Engineer: How does an antibody grip a largely helical surface where small alanines and prolines lie beside a charged glutamate? That is the problem posed by this LexA repressor DNA-binding domain-containing protein from Streptomyces.

The target is: MGRYREYLTERQEQILRHIRMAITGQGDAPTVAELAAAMGMQPSSLHYQLRELETKGAIVREPHRHRGIRLA

The starting antibody Fv is: VH: EVQLVQSGAEVKKPGESLKISCKGSGYTFTKSMIGWVRQMPGKGLEWMGIIFILLGVTRYSPSFQGQVTISADKSITTAYLQWSSLKASDTAMYYCARKKMGSSRIYWGQGTLVTVSS VL: DIVMTQTPLSSPVTLGQPASISCRSSQSLHFEGEATFLSWLQQRPGQPPRLLIYDASNRFSGVPDRFSGSGAGTDFTLKISRVEAEDVGVYYCMQTLQLPVTFGGGTKVEIK

The predicted pose of the binder on its target:
Amino acid sequence: MGRYREYLTERQEQILRHIRMAITGQGDAPTVAELAAAMGMQPSSLHYQLRELETKGAIVREPHRHRGIRLA
Amino acid sequence: EVQLVQSGAEVKKPGESLKISCKGSGYTFTKSMIGWVRQMPGKGLEWMGIIFILLGVTRYSPSFQGQVTISADKSITTAYLQWSSLKASDTAMYYCARKKMGSSRIYWGQGTLVTVSS
Amino acid sequence: DIVMTQTPLSSPVTLGQPASISCRSSQSLHFEGEATFLSWLQQRPGQPPRLLIYDASNRFSGVPDRFSGSGAGTDFTLKISRVEAEDVGVYYCMQTLQLPVTFGGGTKVEIK
Repeated sequence: MGRYREYLTERQEQILRHIRMAITGQGDAPTVAELAAAMGMQPSSLHYQLRELETKGAIVREPHRHRGIRLA
Repeated sequence: EVQLVQSGAEVKKPGESLKISCKGSGYTFTKSMIGWVRQMPGKGLEWMGIIFILLGVTRYSPSFQGQVTISADKSITTAYLQWSSLKASDTAMYYCARKKMGSSRIYWGQGTLVTVSS
Repeated sequence: DIVMTQTPLSSPVTLGQPASISCRSSQSLHFEGEATFLSWLQQRPGQPPRLLIYDASNRFSGVPDRFSGSGAGTDFTLKISRVEAEDVGVYYCMQTLQLPVTFGGGTKVEIK
């Protein structure tokens, strides 16, 4: 996990836990739609939280891939 | 090759319980999302709910919340749909559908006909 | 809930002629940085649904190239360039952007 995690909201911590579980082992991270569905959120609400997580350095979006989320 | 094989047709009476199954092969079960879809006689498709196998999360359509239970058994790569008390209006074809997390490709089971009549 | 509206309800088509099916969603099925969450399904008489098109325009494995999908945002079209007897059945659009997953009402394709 990135150094900026101590500034995360509880909701953001939950999102990171779900991302971590989903990418454990092999395979790509879930799509925003899939993660939102699993968390009981609207895709737009999750998208906002993912942008916040990226700004805080907790995740990295890979160039040229819409499913390219990984933990920092 | 991805295959979803559902349990056989059921003839039941109102008030009886029922659990139907969807066994998968040819894919990593834990990376799967398994949904259930109802098709009433002569009608279209209705999404009932989904289980996210890896996360252990189940989500239901509002129309089916509290009416059915979706579950899975990872050890035998099987998802389930169950009713505690069937109604005649539950007479329908029930399909399972599987999607891998991160993929848009969907595979369908052959269907399980459930007939509920007095 | 995202409402999916299909037209026509029935499409009788002369063998070898094209068919076109429209699907409109009540909100965009494209999410920024993601694919378009629109699929087309075929259900032949007495058979389960099968996937034809995913991500609005990609043919699934084993689907003949006479099937094509197009569209973006809220307007989508499935086309069959030359209808064959085996294409008889009901076609559904399906969105998977958000729960609940919703389907169009279906379009019955039949040979006249």

Analyst: Every structure and effect here comes from computational prediction, not measurement. Numbering is sequential along each chain, rather than by an antibody scheme.

Engineer: With heavy-chain M33H and R59M, would the binder hold on more firmly?

Analyst: No, far less firmly, by prediction. Heavy-chain M33 rests against target E34, and heavy-chain R59 hydrogen-bonds to the backbone of target A38. Methionine cannot supply that bond, but the variant has no reliable pose, and either mutation could be responsible.

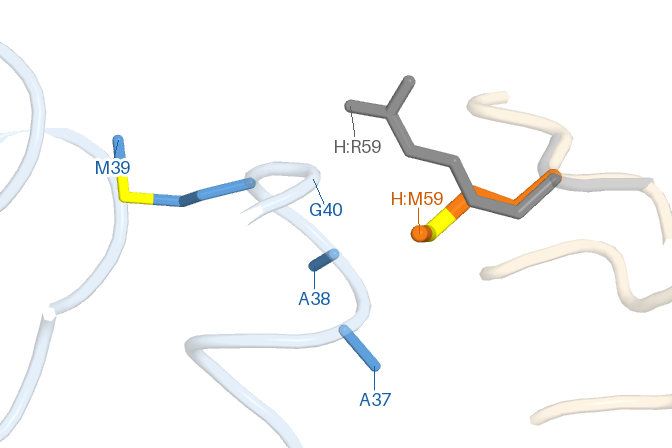
Heavy-chain R59M is overlaid on the earlier pose near target A38, with the old side chain gray, the new one orange and target residues blue. In every panel, a dashed line is a polar contact in that particular model; the text counts only contacts that most of the models share.

Engineer: Which way do light-chain E34F and L97I shift affinity?

Analyst: Sharply downward, in the model. Light-chain E34 hydrogen-bonds to the backbone of target V32, while light-chain L97 meets target P43. A phenyl ring cannot accept that bond, which may contribute.

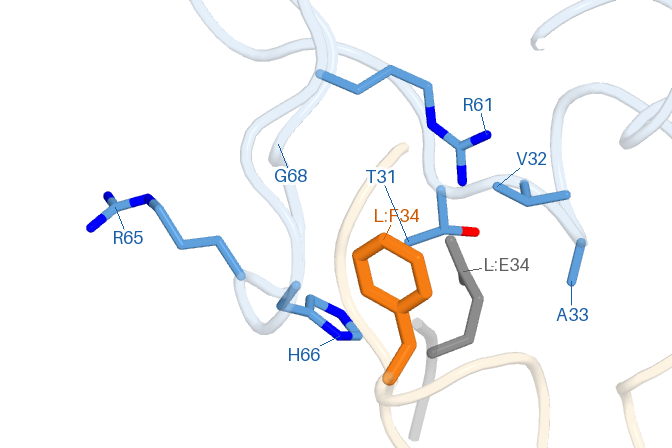
Light-chain E34F is shown with target T31, V32 and H66.

Engineer: Would you keep heavy-chain K31L with M101R?

Analyst: Drop them; predicted binding suffers badly. The lysine hydrogen-bonds to the backbone of target Q26, and the methionine lies against target P30. Removing a donor or putting charge beside proline could each be costly.

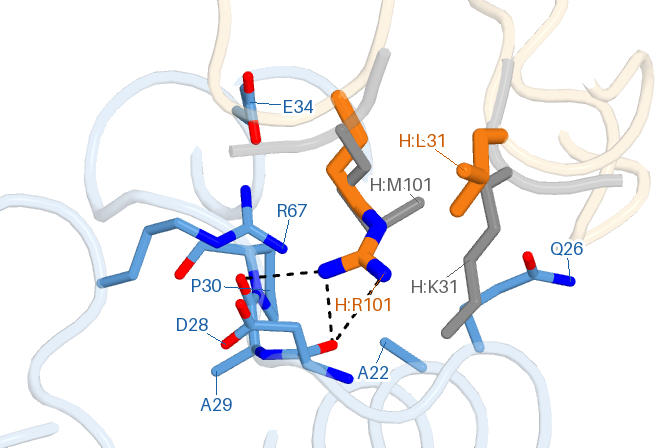
Heavy-chain M101R and K31L appear near target Q26 and P30.

Engineer: Does the binder attach better after heavy-chain V57Y?

Analyst: No, it is predicted to attach much less well. Valine only grazes target A38. Tyrosine may be too large here, though no dependable pose confirms a clash.

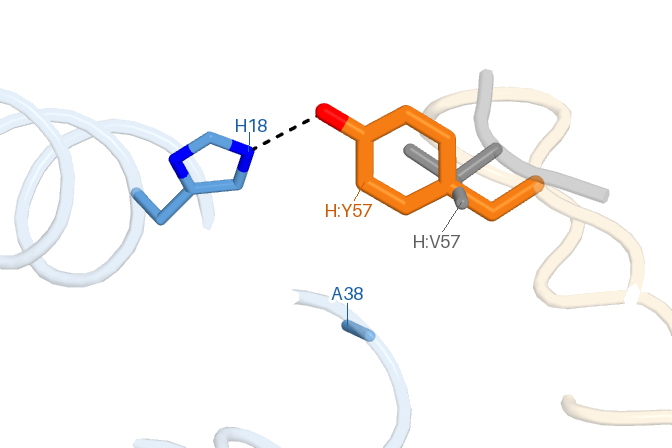
Heavy-chain V57Y is shown with target H18 and A38.

Engineer: Do light-chain A35L and L99F make it less sticky?

Analyst: Yes, far less sticky in the model. Light-chain A35 has no stable contact, while light-chain L99 sits against target A37. Both mutations add bulk, so crowding is plausible.

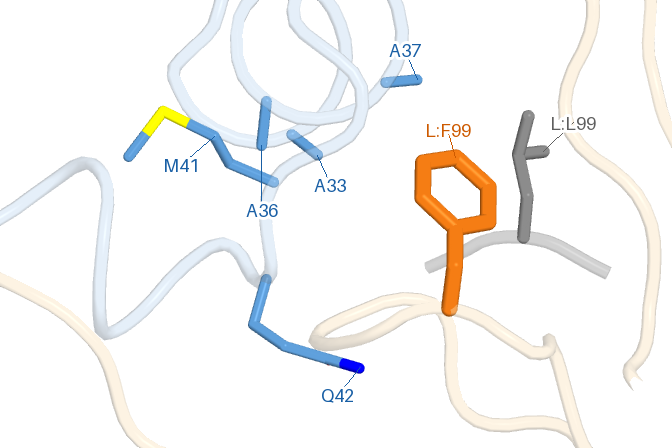
Light-chain L99F appears beside target A33, A36 and A37.

Engineer: Could light-chain F37G boost binding?

Analyst: No, predicted binding stays about level, so the starting sequence remains the working design. The ring's contact with target A33 disappears, while heavy-chain M101 gains one with target Q26, perhaps compensating.

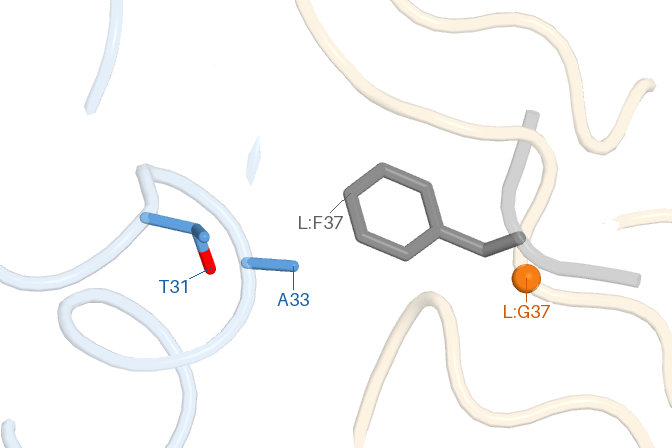
Light-chain F37G is shown with target T31 and A33.

Engineer: Would heavy-chain G102L give a firmer hold?

Analyst: Yes, the modelled hold is firmer, and the mutation enters the working design. In CDR-H3, glycine's backbone hydrogen-bonds to target E34 and R67. Leucine retains the first bond and adds packing against target Q26 and P30, apparently filling space that glycine leaves empty. Heavy-chain L54 also gains contact with target Q26, and heavy-chain V57 with target A38.

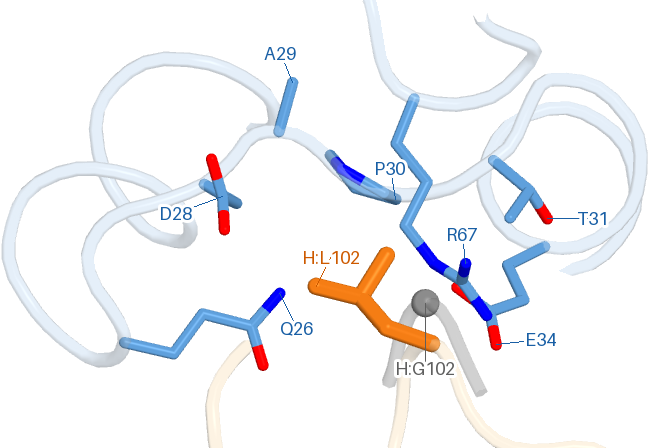
Heavy-chain G102L appears among target Q26, P30, E34 and R67.

Engineer: Predict the direction for heavy-chain L55V.

Analyst: Downward; computed affinity drops steeply. This CDR-H2 leucine leans on target H18. Valine is shorter and branches nearer the backbone, so it may fail to reach that helix.

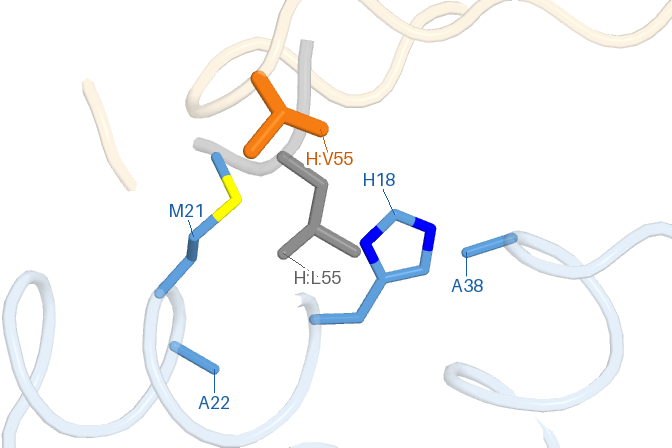
Heavy-chain L55V is overlaid on the earlier pose near target H18 and M21.

Engineer: Keep or drop heavy-chain K31N?

Analyst: Drop it; expected binding is far weaker. In the working design, this CDR-H1 lysine lies along target Q26. Asparagine is still polar, which suggests that length or positive charge matters.

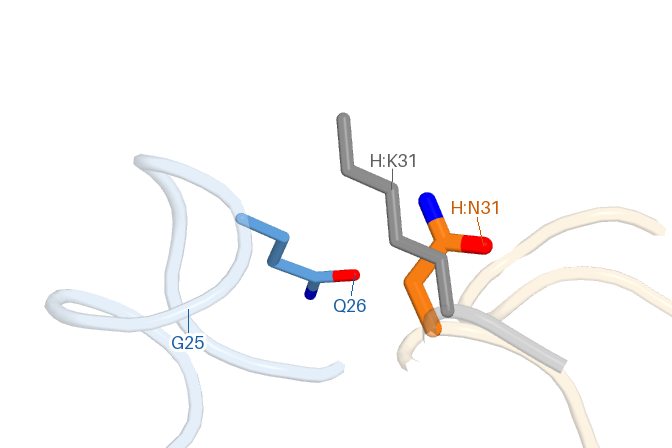
Heavy-chain K31N is overlaid on the earlier pose beside target G25 and Q26.

Engineer: Is attachment better with light-chain G33D and L99T?

Analyst: No, it is predicted to be much poorer. The glycine only brushes target H66, and the leucine covers target A37. Aspartate adds charge beside light-chain E34, while threonine offers less nonpolar surface; either might hurt.

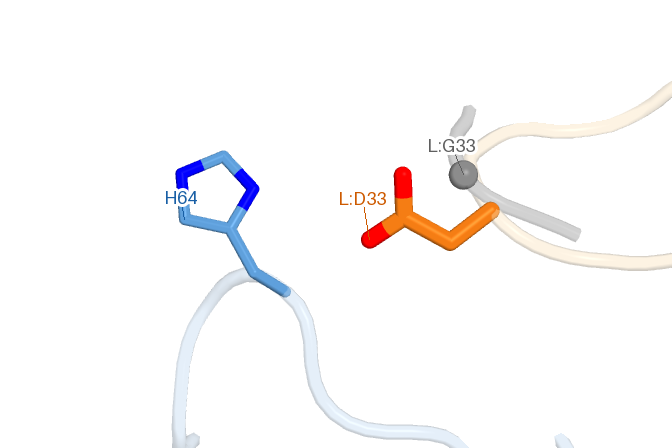
Light-chain G33D is shown with target H64.

Engineer: Does the binder lose stickiness with light-chain G33T and Q98R?

Analyst: Yes, a great deal, by prediction. Threonine may restrict the loop near target H66, and arginine may disturb the glutamine's fit against target P43. Without a trustworthy pose, both remain guesses.

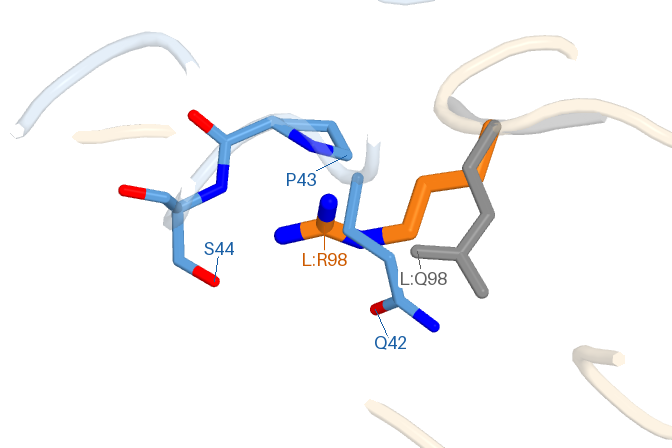
Light-chain Q98R is overlaid on the earlier pose near target Q42, P43 and S44.

Engineer: Could heavy-chain L55Y with light-chain F31L strengthen binding?

Analyst: Yes, predicted binding rises, and both join the working design. At heavy-chain 55, contact spreads from target H18 to include M21, A22 and A38. The smaller light-chain L31 keeps target V32 and P43, gives up S44 and H47, and gains A33. Heavy-chain M101 trades target P30 for E34, and heavy-chain V57 leaves target A38. Either mutation may improve the fit; this round cannot separate them.

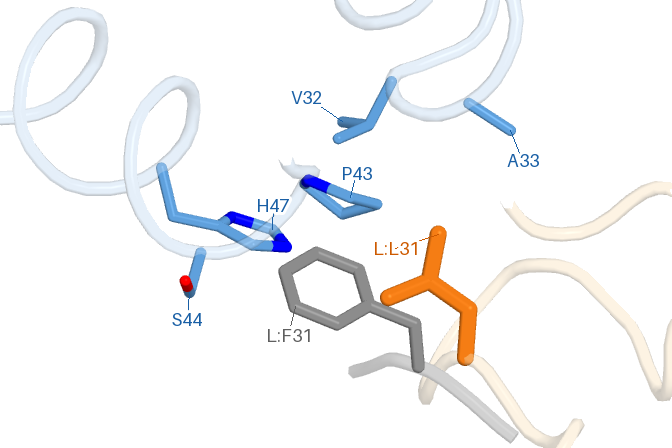
Light-chain F31L appears among target V32, A33, P43, S44 and H47.

Engineer: Would heavy-chain Y55L with light-chain F37Y hold the target more firmly?

Analyst: Yes, more firmly in the model, and both are carried forward. The restored leucine touches only target H18, while light-chain Y37 meets target A33 as phenylalanine does. Heavy-chain V57 and M101 regain target A38 and P30, respectively, and the backbone of light-chain E34 gains a hydrogen bond to target H66. These adjustments may outweigh the lost tyrosine contacts, though neither mutation earns the credit alone.

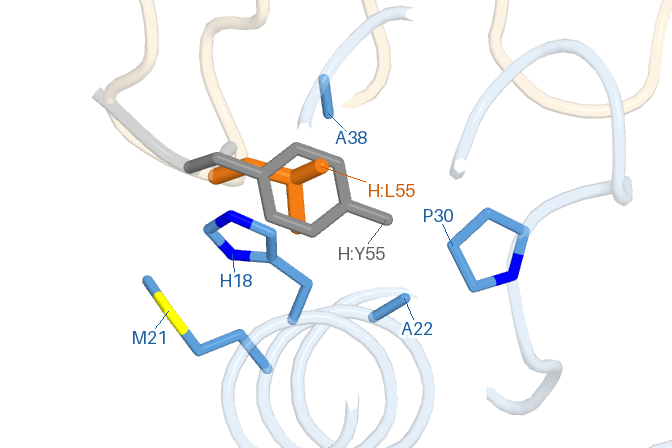
Heavy-chain Y55L is shown with target H18, M21, A22 and A38.

Engineer: Where does affinity go with light-chain Y37P and Q98D?

Analyst: Far downward, by prediction. The replaced residues contact target A33 and P43, respectively. Since glycine is tolerated earlier at light-chain 37, proline's backbone constraint or aspartate's charge seems a likelier cause than losing the aromatic ring.

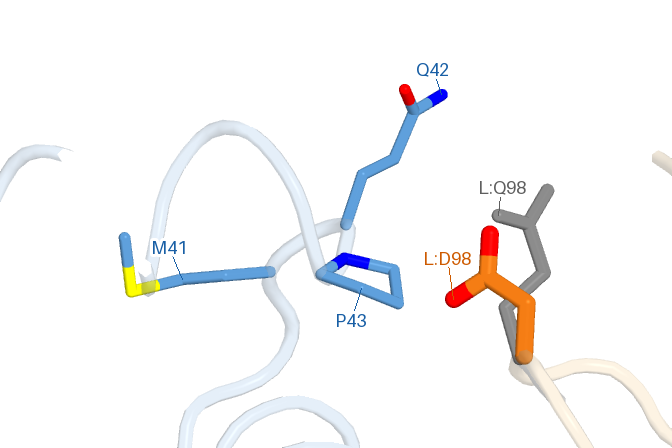
Light-chain Q98D is overlaid on the earlier pose near target Q42 and P43.

Engineer: Would you keep heavy-chain K31N with R59Y?

Analyst: Drop them; modelled binding suffers greatly. The lysine contacts target Q26, while the arginine bonds to the backbone of target A38 and touches target G40. Heavy-chain K31N is already damaging alone, so tyrosine's share is unknown.

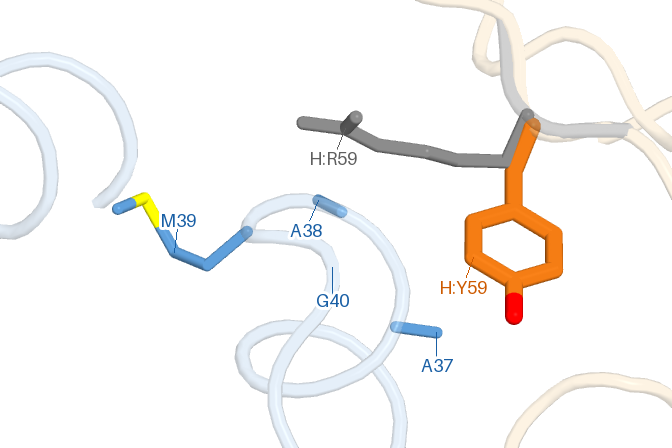
Heavy-chain R59Y is overlaid on the earlier pose beside target A38 and G40.

Engineer: Does it attach better after heavy-chain L55E and light-chain L31G?

Analyst: No, predicted attachment is far worse. Glutamate puts charge where leucine meets target H18, and glycine removes the side chain touching target V32, A33 and P43. Lost nonpolar packing is a plausible cause.

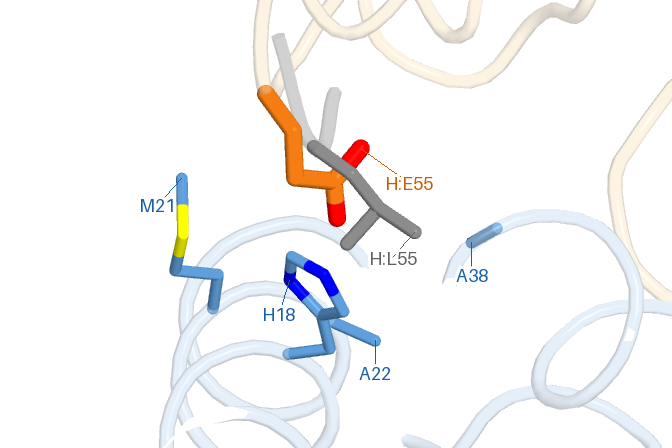
Heavy-chain L55E is overlaid on the earlier pose near target H18 and M21.

Engineer: Which design comes out best overall?

Analyst: The one carrying heavy-chain G102L with light-chain F31L and F37Y: VH: EVQLVQSGAEVKKPGESLKISCKGSGYTFTKSMIGWVRQMPGKGLEWMGIIFILLGVTRYSPSFQGQVTISADKSITTAYLQWSSLKASDTAMYYCARKKMLSSRIYWGQGTLVTVSS VL: DIVMTQTPLSSPVTLGQPASISCRSSQSLHLEGEATYLSWLQQRPGQPPRLLIYDASNRFSGVPDRFSGSGAGTDFTLKISRVEAEDVGVYYCMQTLQLPVTFGGGTKVEIK

Its predicted binding is far better than the start's, with moderate confidence in the interface.

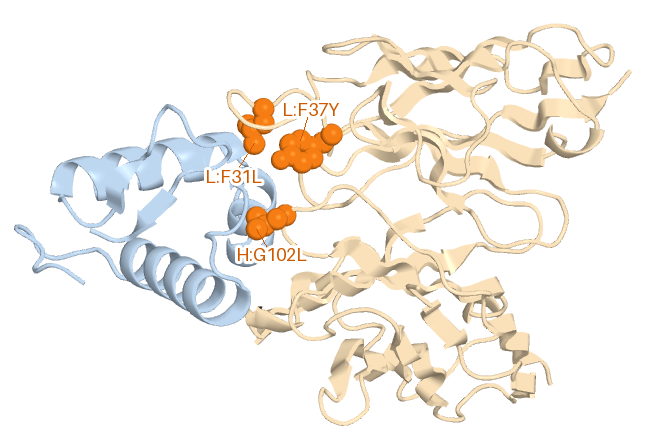
The final complex shows the target in pale blue and the binder in pale orange, with side chains that differ from the start as orange spheres.

Engineer: What does this target want from a binder?

Analyst: The predictions favor fitted nonpolar side chains around a few polar anchors. The clearest single gain is leucine at heavy-chain 102, against target Q26 and P30. They also favor lysine at heavy-chain 31, valine over tyrosine at heavy-chain 57, and leucine or tyrosine reaching target H18 from heavy-chain 55. Light-chain L31 and Y37 suit the surface around target A33, though each arrives in a paired change. Heavy-chain F52 and light-chain L99 cover target A37, and light-chain L97 and Q98 meet target P43.

The modelled anchors are heavy-chain K99, salt-bridged to target E34, and heavy-chain R59 and light-chain E34, both bonded to target backbone; none is tested alone. The predictions argue against shortening heavy-chain 31 or 55 and, less certainly, against replacing those anchors or adding charge at packing positions.